# Fitting an antibody to a polar face of beta-L-arabinobiosidase

A surface rich in lysine, glutamate and threonine is comfortable in water, and a binder has to repay the cost of displacing that water. This was the problem posed by a patch of strands and loops on beta-L-arabinobiosidase (hypBA2) from Bifidobacterium longum subsp. longum.

Target sequence: TNVDSASKSTTNVAKDADVTGTTYAEKDTNYPAKNAVDGKTVMESFWGTKGSENKTDTLNIKFKDGKQKIDDIRLYFYQSSSSQTISGYAEPANYKLEYQKDDGTWAPIADQVRTPNYAGANYNRIQFTPVETTTIRVTFTPQAGMAVGVKEIEAYNT

Starting antibody Fv: VH: QVQLVQSGAEVKKPGASVKVSCKAFGYTFTGHYLHWVRQAPGQGLEWVGWINPNSGDTNYAQKFQGRVTMTRDTSISTAYMELSRLRSDDTAVYYCARVRWGYDAFDIWGQGTMVTVSS VL: DIQMTQSPSSVSASVGDRVTIACRASQSISSYLNWYQQRPGKAPQLLIYAASSLQSGVPSRFSGSGSGTDFTLTINSLQPEDFATYYCQQSYYTPYTFGGGTKLEIK

The two are predicted to dock like this:
Amino acid sequence: TNVDSASKSTTNVAKDADVTGTTYAEKDTNYPAKNAVDGKTVMESFWGTKGSENKTDTLNIKFKDGKQKIDDIRLYFYQSSSSQTISGYAEPANYKLEYQKDDGTWAPIADQVRTPNYAGANYNRIQFTPVETTTIRVTFTPQAGMAVGVKEIEAYNT
Amino acid sequence: QVQLVQSGAEVKKPGASVKVSCKAFGYTFTGHYLHWVRQAPGQGLEWVGWINPNSGDTNYAQKFQGRVTMTRDTSISTAYMELSRLRSDDTAVYYCARVRWGYDAFDIWGQGTMVTVSS
Amino acid sequence: DIQMTQSPSSVSASVGDRVTIACRASQSISSYLNWYQQRPGKAPQLLIYAASSLQSGVPSRFSGSGSGTDFTLTINSLQPEDFATYYCQQSYYTPYTFGGGTKLEIK
Repeated sequence: TNVDSASKSTTNVAKDADVTGTTYAEKDTNYPAKNAVDGKTVMESFWGTKGSENKTDTLNIKFKDGKQKIDDIRLYFYQSSSSQTISGYAEPANYKLEYQKDDGTWAPIADQVRTPNYAGANYNRIQFTPVETTTIRVTFTPQAGMAVGVKEIEAYNT
Repeated sequence: QVQLVQSGAEVKKPGASVKVSCKAFGYTFTGHYLHWVRQAPGQGLEWVGWINPNSGDTNYAQKFQGRVTMTRDTSISTAYMELSRLRSDDTAVYYCARVRWGYDAFDIWGQGTMVTVSS
Repeated sequence: DIQMTQSPSSVSASVGDRVTIACRASQSISSYLNWYQQRPGKAPQLLIYAASSLQSGVPSRFSGSGSGTDFTLTINSLQPEDFATYYCQQSYYTPYTFGGGTKLEIK
């Protein structure tokens, strides 16, 4: 792909990212963390937390092309319907976005504008003051009795 | 100017209920969670819960579950906290506070409402 | 629930001194730690958010540091108006919890 010529708005730098460090690696082969970065937002290809006993779970995204300037994250949740074989998933009650600083410590992404403001059932766009980083992570608090399914996370420089 | 303005002080007997209002000015009321925090005289701060003014969803600290109800009226940009079955240890200043997005800091506080519970 | 331990509970200092207040979380809260100042008879006011970010309008003599479980609020060159009680608060996971407070008395 031609990253340099595409301008800021067209390159998803999270695609095919290293997801090592994700806090729950579901042993069911259908919903591994890599599904959140495989570029598929319209299929039931998602990272699932069903079976996790953690109060929160964190998806870790290390960009494959190293340090990137980003200002725009898009987050797509899977939501079960009552008639689906893939049951028990809903958007999280809350999600927290962080980036890794050069010294290896983590900081919250500041000045976020979320559309929608609360976790939307499917598509969420988060715009913010640009950061330069190799790695982002997102920590999800599930709704009571539900698991979190992340169909995709995308990151852009817009 | 962004601000939160609360209803006036209340004196109640044990067993009664109190309803405190919090009116928002200068920002989009439904765009921020509103939290309630209380402070007993001479004591520290204690989180009571939050309301999402857009959906009406709430989350309460366990010690208040079953006694507190948080509501809102979006047409007048006002949130309410009702605490029932009052007892003397509910005597406190009750604050509403707006949450700053992304890190959930309380960036705007109401002036506080003193609730005194005495026989 | 995440417990927040704040120390010292009180401190007396002179104008111009450097004062350091510590806050420890019972588990990692990343950088979701906020600091408030409360003057007598007033509502708390946000000083520092996200461990180290200075709220608009707060004098630069205030600073915050830390990550994980150990956090510090520092006031450089203490002024008479800094007489207040200071609280830390974690915003990582509900219920959001506060430290017990540090009362700063100016000599």

Residues are numbered sequentially along each chain, not by an antibody scheme, and those labelled heavy or light belong to the binder. Each variant was made from the working design, the best one up to that point. All structures and outcomes were computed, and none was measured in an experiment. The starting antibody had no reliably predicted pose on the target.

## Light-chain loops L1 and L3

With light S30R and light Y96W in place, predicted binding was just as poor as at the start. A positive charge in CDR-L1 and a larger ring in CDR-L3 left the pose unsettled, so there were no contacts to interpret. Neither mutation was kept.

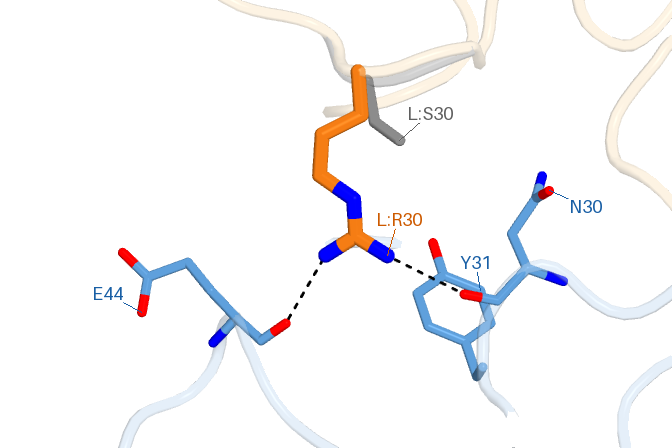
Light S30R with target N30, Y31 and E44, the earlier binder overlaid on the new pose, with the old side chain gray, the new one orange and target residues blue. These views use one predicted model apiece and draw its polar contacts as dashes; the text follows the consensus of the predictions, so the two can differ.

Light S31T with light Y92W, set against the working design, came out as a predicted tie. The extra bulk in the same loops again produced no dependable pose, and the starting sequence remained the working design.

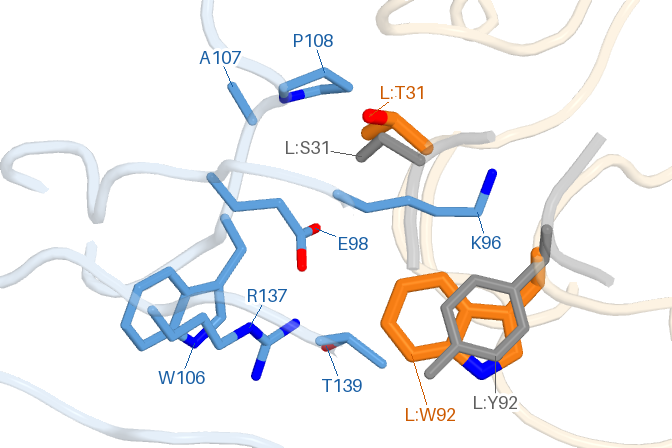
Light S31T and Y92W with target K96, E98, W106, P108, R137 and T139.

When the binder carried light Y32W, it was predicted to bind far more strongly. A well-defined pose emerged, with light W32 of CDR-L1 resting against target K96, E98 and P108. A broad indole can cover a proline ring and the carbon stems of charged side chains while leaving their tips in water, which plausibly anchored the antibody. This became the working design.

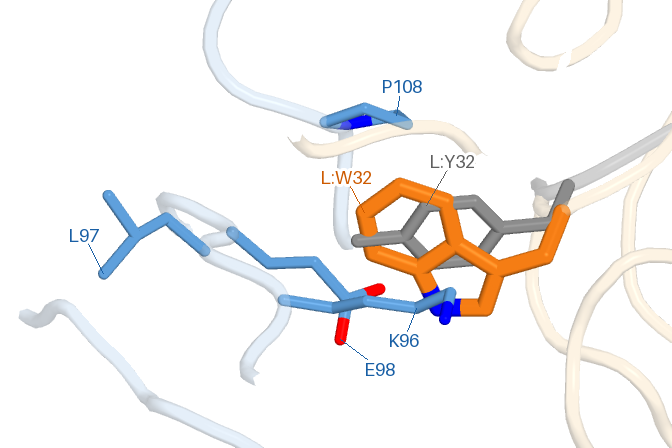
Light Y32W with target K96, L97, E98 and P108.

Together, light W32Y, Y92W and Y96W slightly improved modelled binding. The restored light Y32 kept the tryptophan's packing partners. Light Y92 had only grazed target T56, K96 and T139, whereas light W92 lay against target K96, E98 and T139. Light Y96 had hydrogen-bonded to target N94, but its replacement made no lasting target contact.

Elsewhere, heavy Y103 traded a hydrogen bond to the target I109 backbone for packing against target A110. Heavy D104 lost its hydrogen bond to target N94, and light S31 gained one to the target W106 backbone. Fuller coverage of the strands may have outweighed the losses, although no single mutation could be credited. All three were carried forward, leaving light W92 and W96 as the only differences from the start. Each had appeared earlier with another partner and brought no gain, so context evidently mattered.

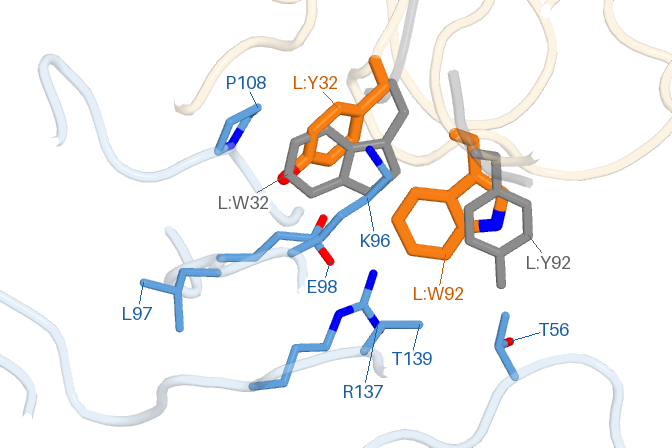
Light W32Y and Y92W with target T56, K96, E98, P108 and T139.

## CDR-L2 and the target strands

With the working design as the baseline, light A50G, S53T and W92Y sharply lowered predicted affinity. Light A50 had sat against target P108, while light S53 had no stable contact. Losing the alanine methyl and shrinking the ring at light 92 could both have removed packing, but the variant had no trustworthy pose in which to check. It was discarded.

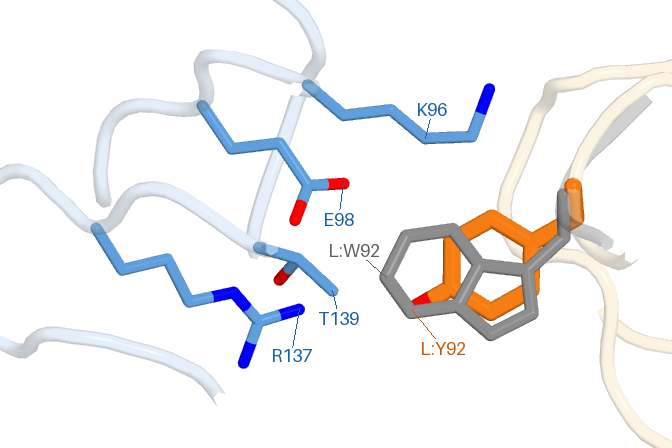
Light W92Y with target K96, E98, R137 and T139.

## CDR-H2 and the light-chain rim

With heavy D57Y and light W92Y in place, computed binding fell. Heavy D57 in CDR-H2 had lacked a steady partner, while the tyrosine packed against target A93 and Q143 and hydrogen-bonded to the target A144 backbone. Light Y92 exchanged the tryptophan's packing for a hydrogen bond to target R137, and light Y93 lost its packing against target T56. The new contacts apparently did not repay those lost, and neither mutation was retained.

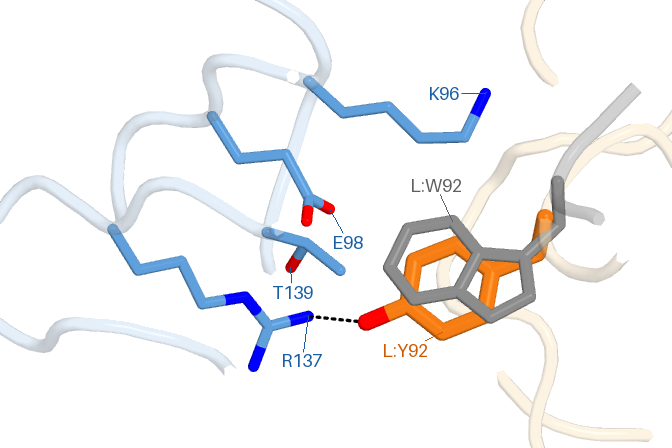
Light W92Y with target K96, E98, R137 and T139.

For light W92Y with light T94E, predicted binding was weaker than for the working design, which stayed in place. Light Y92 packed only against target K96, and light Y93 came away from target K55. Neither threonine nor glutamate at light 94 held a target contact, so the added charge seemingly offered nothing to offset the reduced packing.

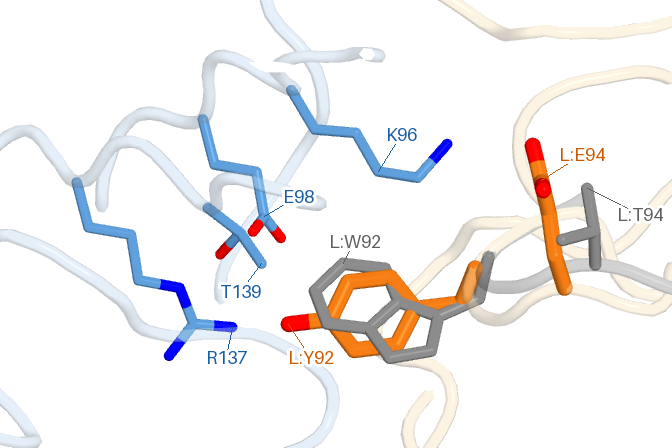
Light W92Y and T94E with target K96, E98, R137 and T139.

Heavy D57N with light Q27E, compared with the working design, gave roughly a tie in modelled binding. Neither original residue had engaged the target consistently. Heavy N57 now hydrogen-bonded to target Q143, and light E27 brushed target K55. Heavy H32 and W101 gained hydrogen bonds to target N117, the latter to its backbone, and heavy Y103 settled against target P108. However, the salt bridge from heavy R100 to target D111 disappeared, as did the bond from light S31 to the target W106 backbone. Gains and losses appeared to cancel, and the pair was not adopted.

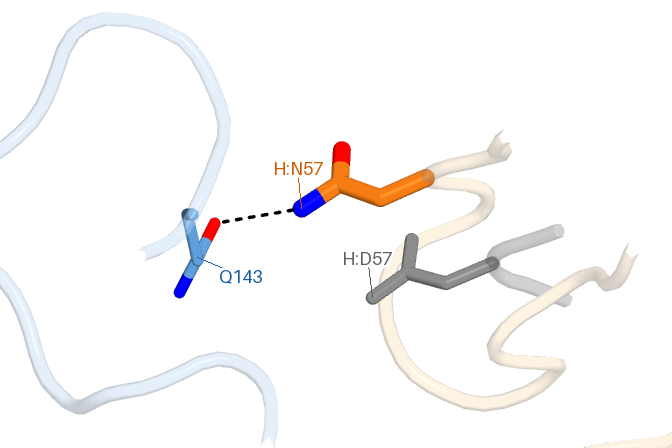
Heavy D57N with target Q143.

When given light W92Y and T94R, the binder was expected to bind far less strongly. Light W92 had covered part of the strands and light T94 had no regular partner, but after the change no reliable pose remained. The contacts could not separate the effect of the smaller ring from that of the long, positive arginine. Both were dropped.

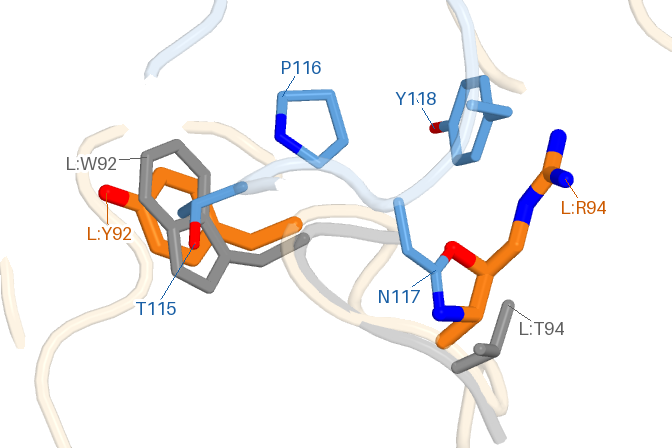
Light W92Y and T94R with target T115, P116, N117 and Y118, the earlier binder overlaid on the new pose.

Light Q27E alone improved predicted binding and joined the working design. The glutamine had made no steady contact, the glutamate only skimmed target K55, and heavy W101 lost its packing against target N117. Direct contacts therefore explained little, but opposite charges attract across a gap, and a carboxylate near that lysine may have been enough. The earlier tie suggested that heavy D57N had offset this benefit.

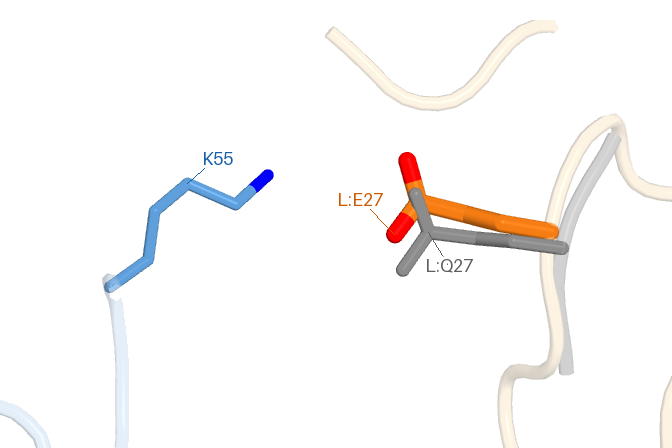
Light Q27E with target K55.

## The light chain over target K96 and P108

Relative to the updated working design, light E27Q, A50D and W92Y greatly lowered computed affinity and were rejected. They removed the charge near target K55, put a carboxylate where a methyl had met target P108, and reduced the ring over the strands. Burying an acid against proline would probably be costly, but without a credible pose the blame could not be divided.

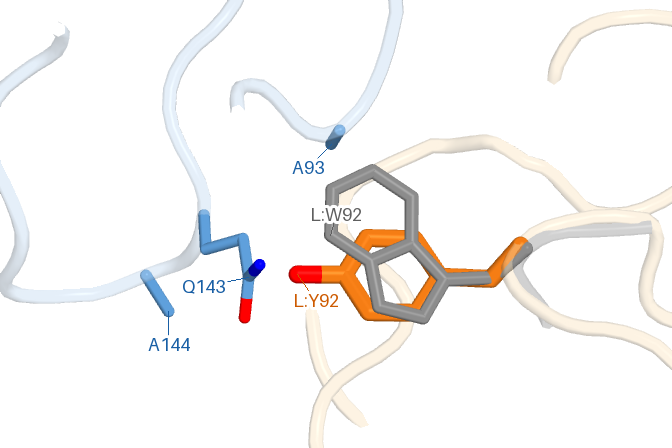
Light W92Y with target A93, Q143 and A144, the earlier binder overlaid on the new pose.

With only light W92Y in place, predicted binding probably fell. Tyrosine kept the packing against target K96 but lost that against target E98 and T139. Although uncertain, this isolated comparison supported the idea that the wider indole spanned the neighbouring strands better. Light W92 stayed.

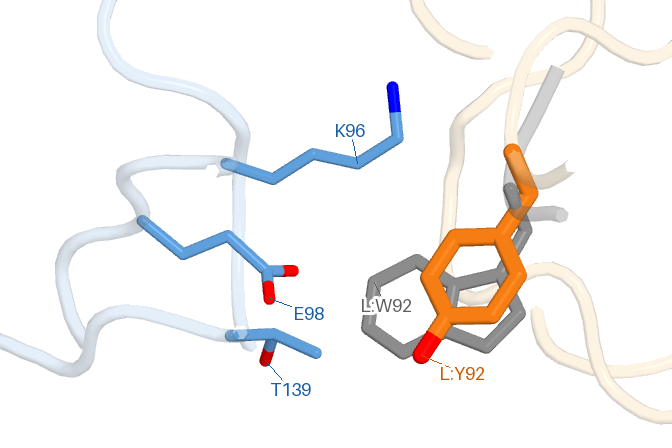
Light W92Y with target K96, E98 and T139.

## Heavy-chain loops and CDR-L3

Once heavy G102A and light T94Y were introduced, modelled binding was weaker than for the working design. Heavy G102 in CDR-H3 had lightly touched target P108, I109 and Q112, while the alanine packed against target Q112. Light 94, previously free, now lay against target T141. Heavy G31 and W101 gained contacts with target N117, and heavy Y103 hydrogen-bonded to the target I109 backbone.

In exchange, heavy R100 lost its salt bridge to target D111, heavy W101 left target R114, and light S31 lost its bond to the target W106 backbone. The added bulk may have shifted the antibody away from more valuable interactions. Neither mutation was kept.

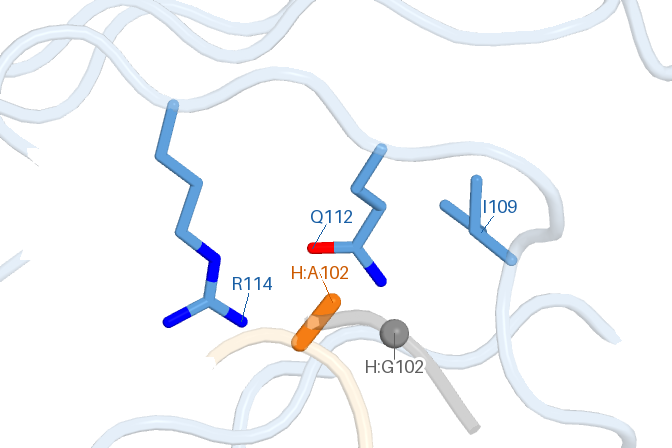
Heavy G102A with target I109, Q112 and R114.

Comparing heavy N52D plus light E27Q and W92Y with the working design gave the working design a large predicted advantage. Heavy N52 had only just reached target Y118, and the variant had no dependable pose to show what aspartate did there. Undoing two apparently helpful light-chain mutations likely contributed, and the variant was set aside.

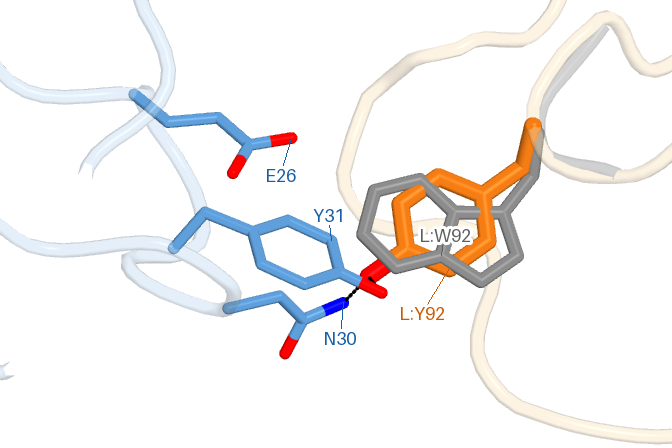
Light W92Y with target E26, N30 and Y31, the earlier binder overlaid on the new pose.

## The whole interface

The best design carried light Q27E, Y92W and Y96W. It had a confidently modelled interface and was predicted to bind far better than the start.

Final sequence: VH: QVQLVQSGAEVKKPGASVKVSCKAFGYTFTGHYLHWVRQAPGQGLEWVGWINPNSGDTNYAQKFQGRVTMTRDTSISTAYMELSRLRSDDTAVYYCARVRWGYDAFDIWGQGTMVTVSS VL: DIQMTQSPSSVSASVGDRVTIACRASESISSYLNWYQQRPGKAPQLLIYAASSLQSGVPSRFSGSGSGTDFTLTINSLQPEDFATYYCQQSWYTPWTFGGGTKLEIK

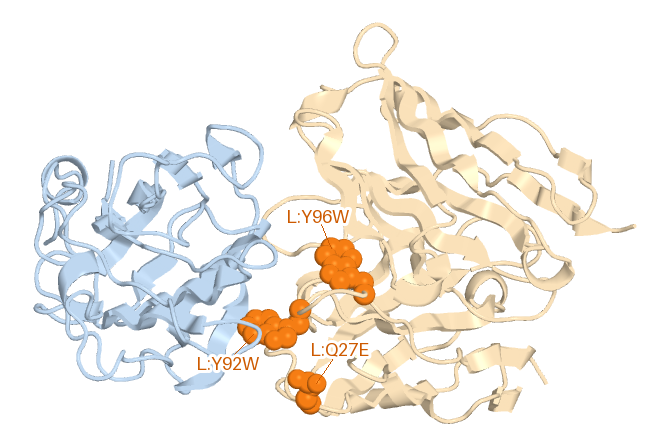
The final complex, with the target pale blue, the binder pale orange and the side chains that differ from the start as orange spheres.

The predictions favored aromatic cover over target K96 and E98: tryptophan at light 92, reaching target T139, and tyrosine or tryptophan at light 32, reaching target P108 alongside the small light A50. Polar partners complemented this packing, with heavy D104 and the light S91 backbone meeting target K96, and light S30 meeting target E98. Light Y93 covered target K55, T56 and T141, heavy W101 lay against target Q112 and R114, and an acid was favored at light 27, near target K55. The separate contribution of light W96 remained unknown.

The predictions argued against shrinking light W92 and, from combined mutations only, against replacing light A50 or adding charge or bulk at light 94. Variants that gained peripheral contacts while losing the heavy R100 salt bridge to target D111 and the light S31 bond to target W106 brought no predicted benefit.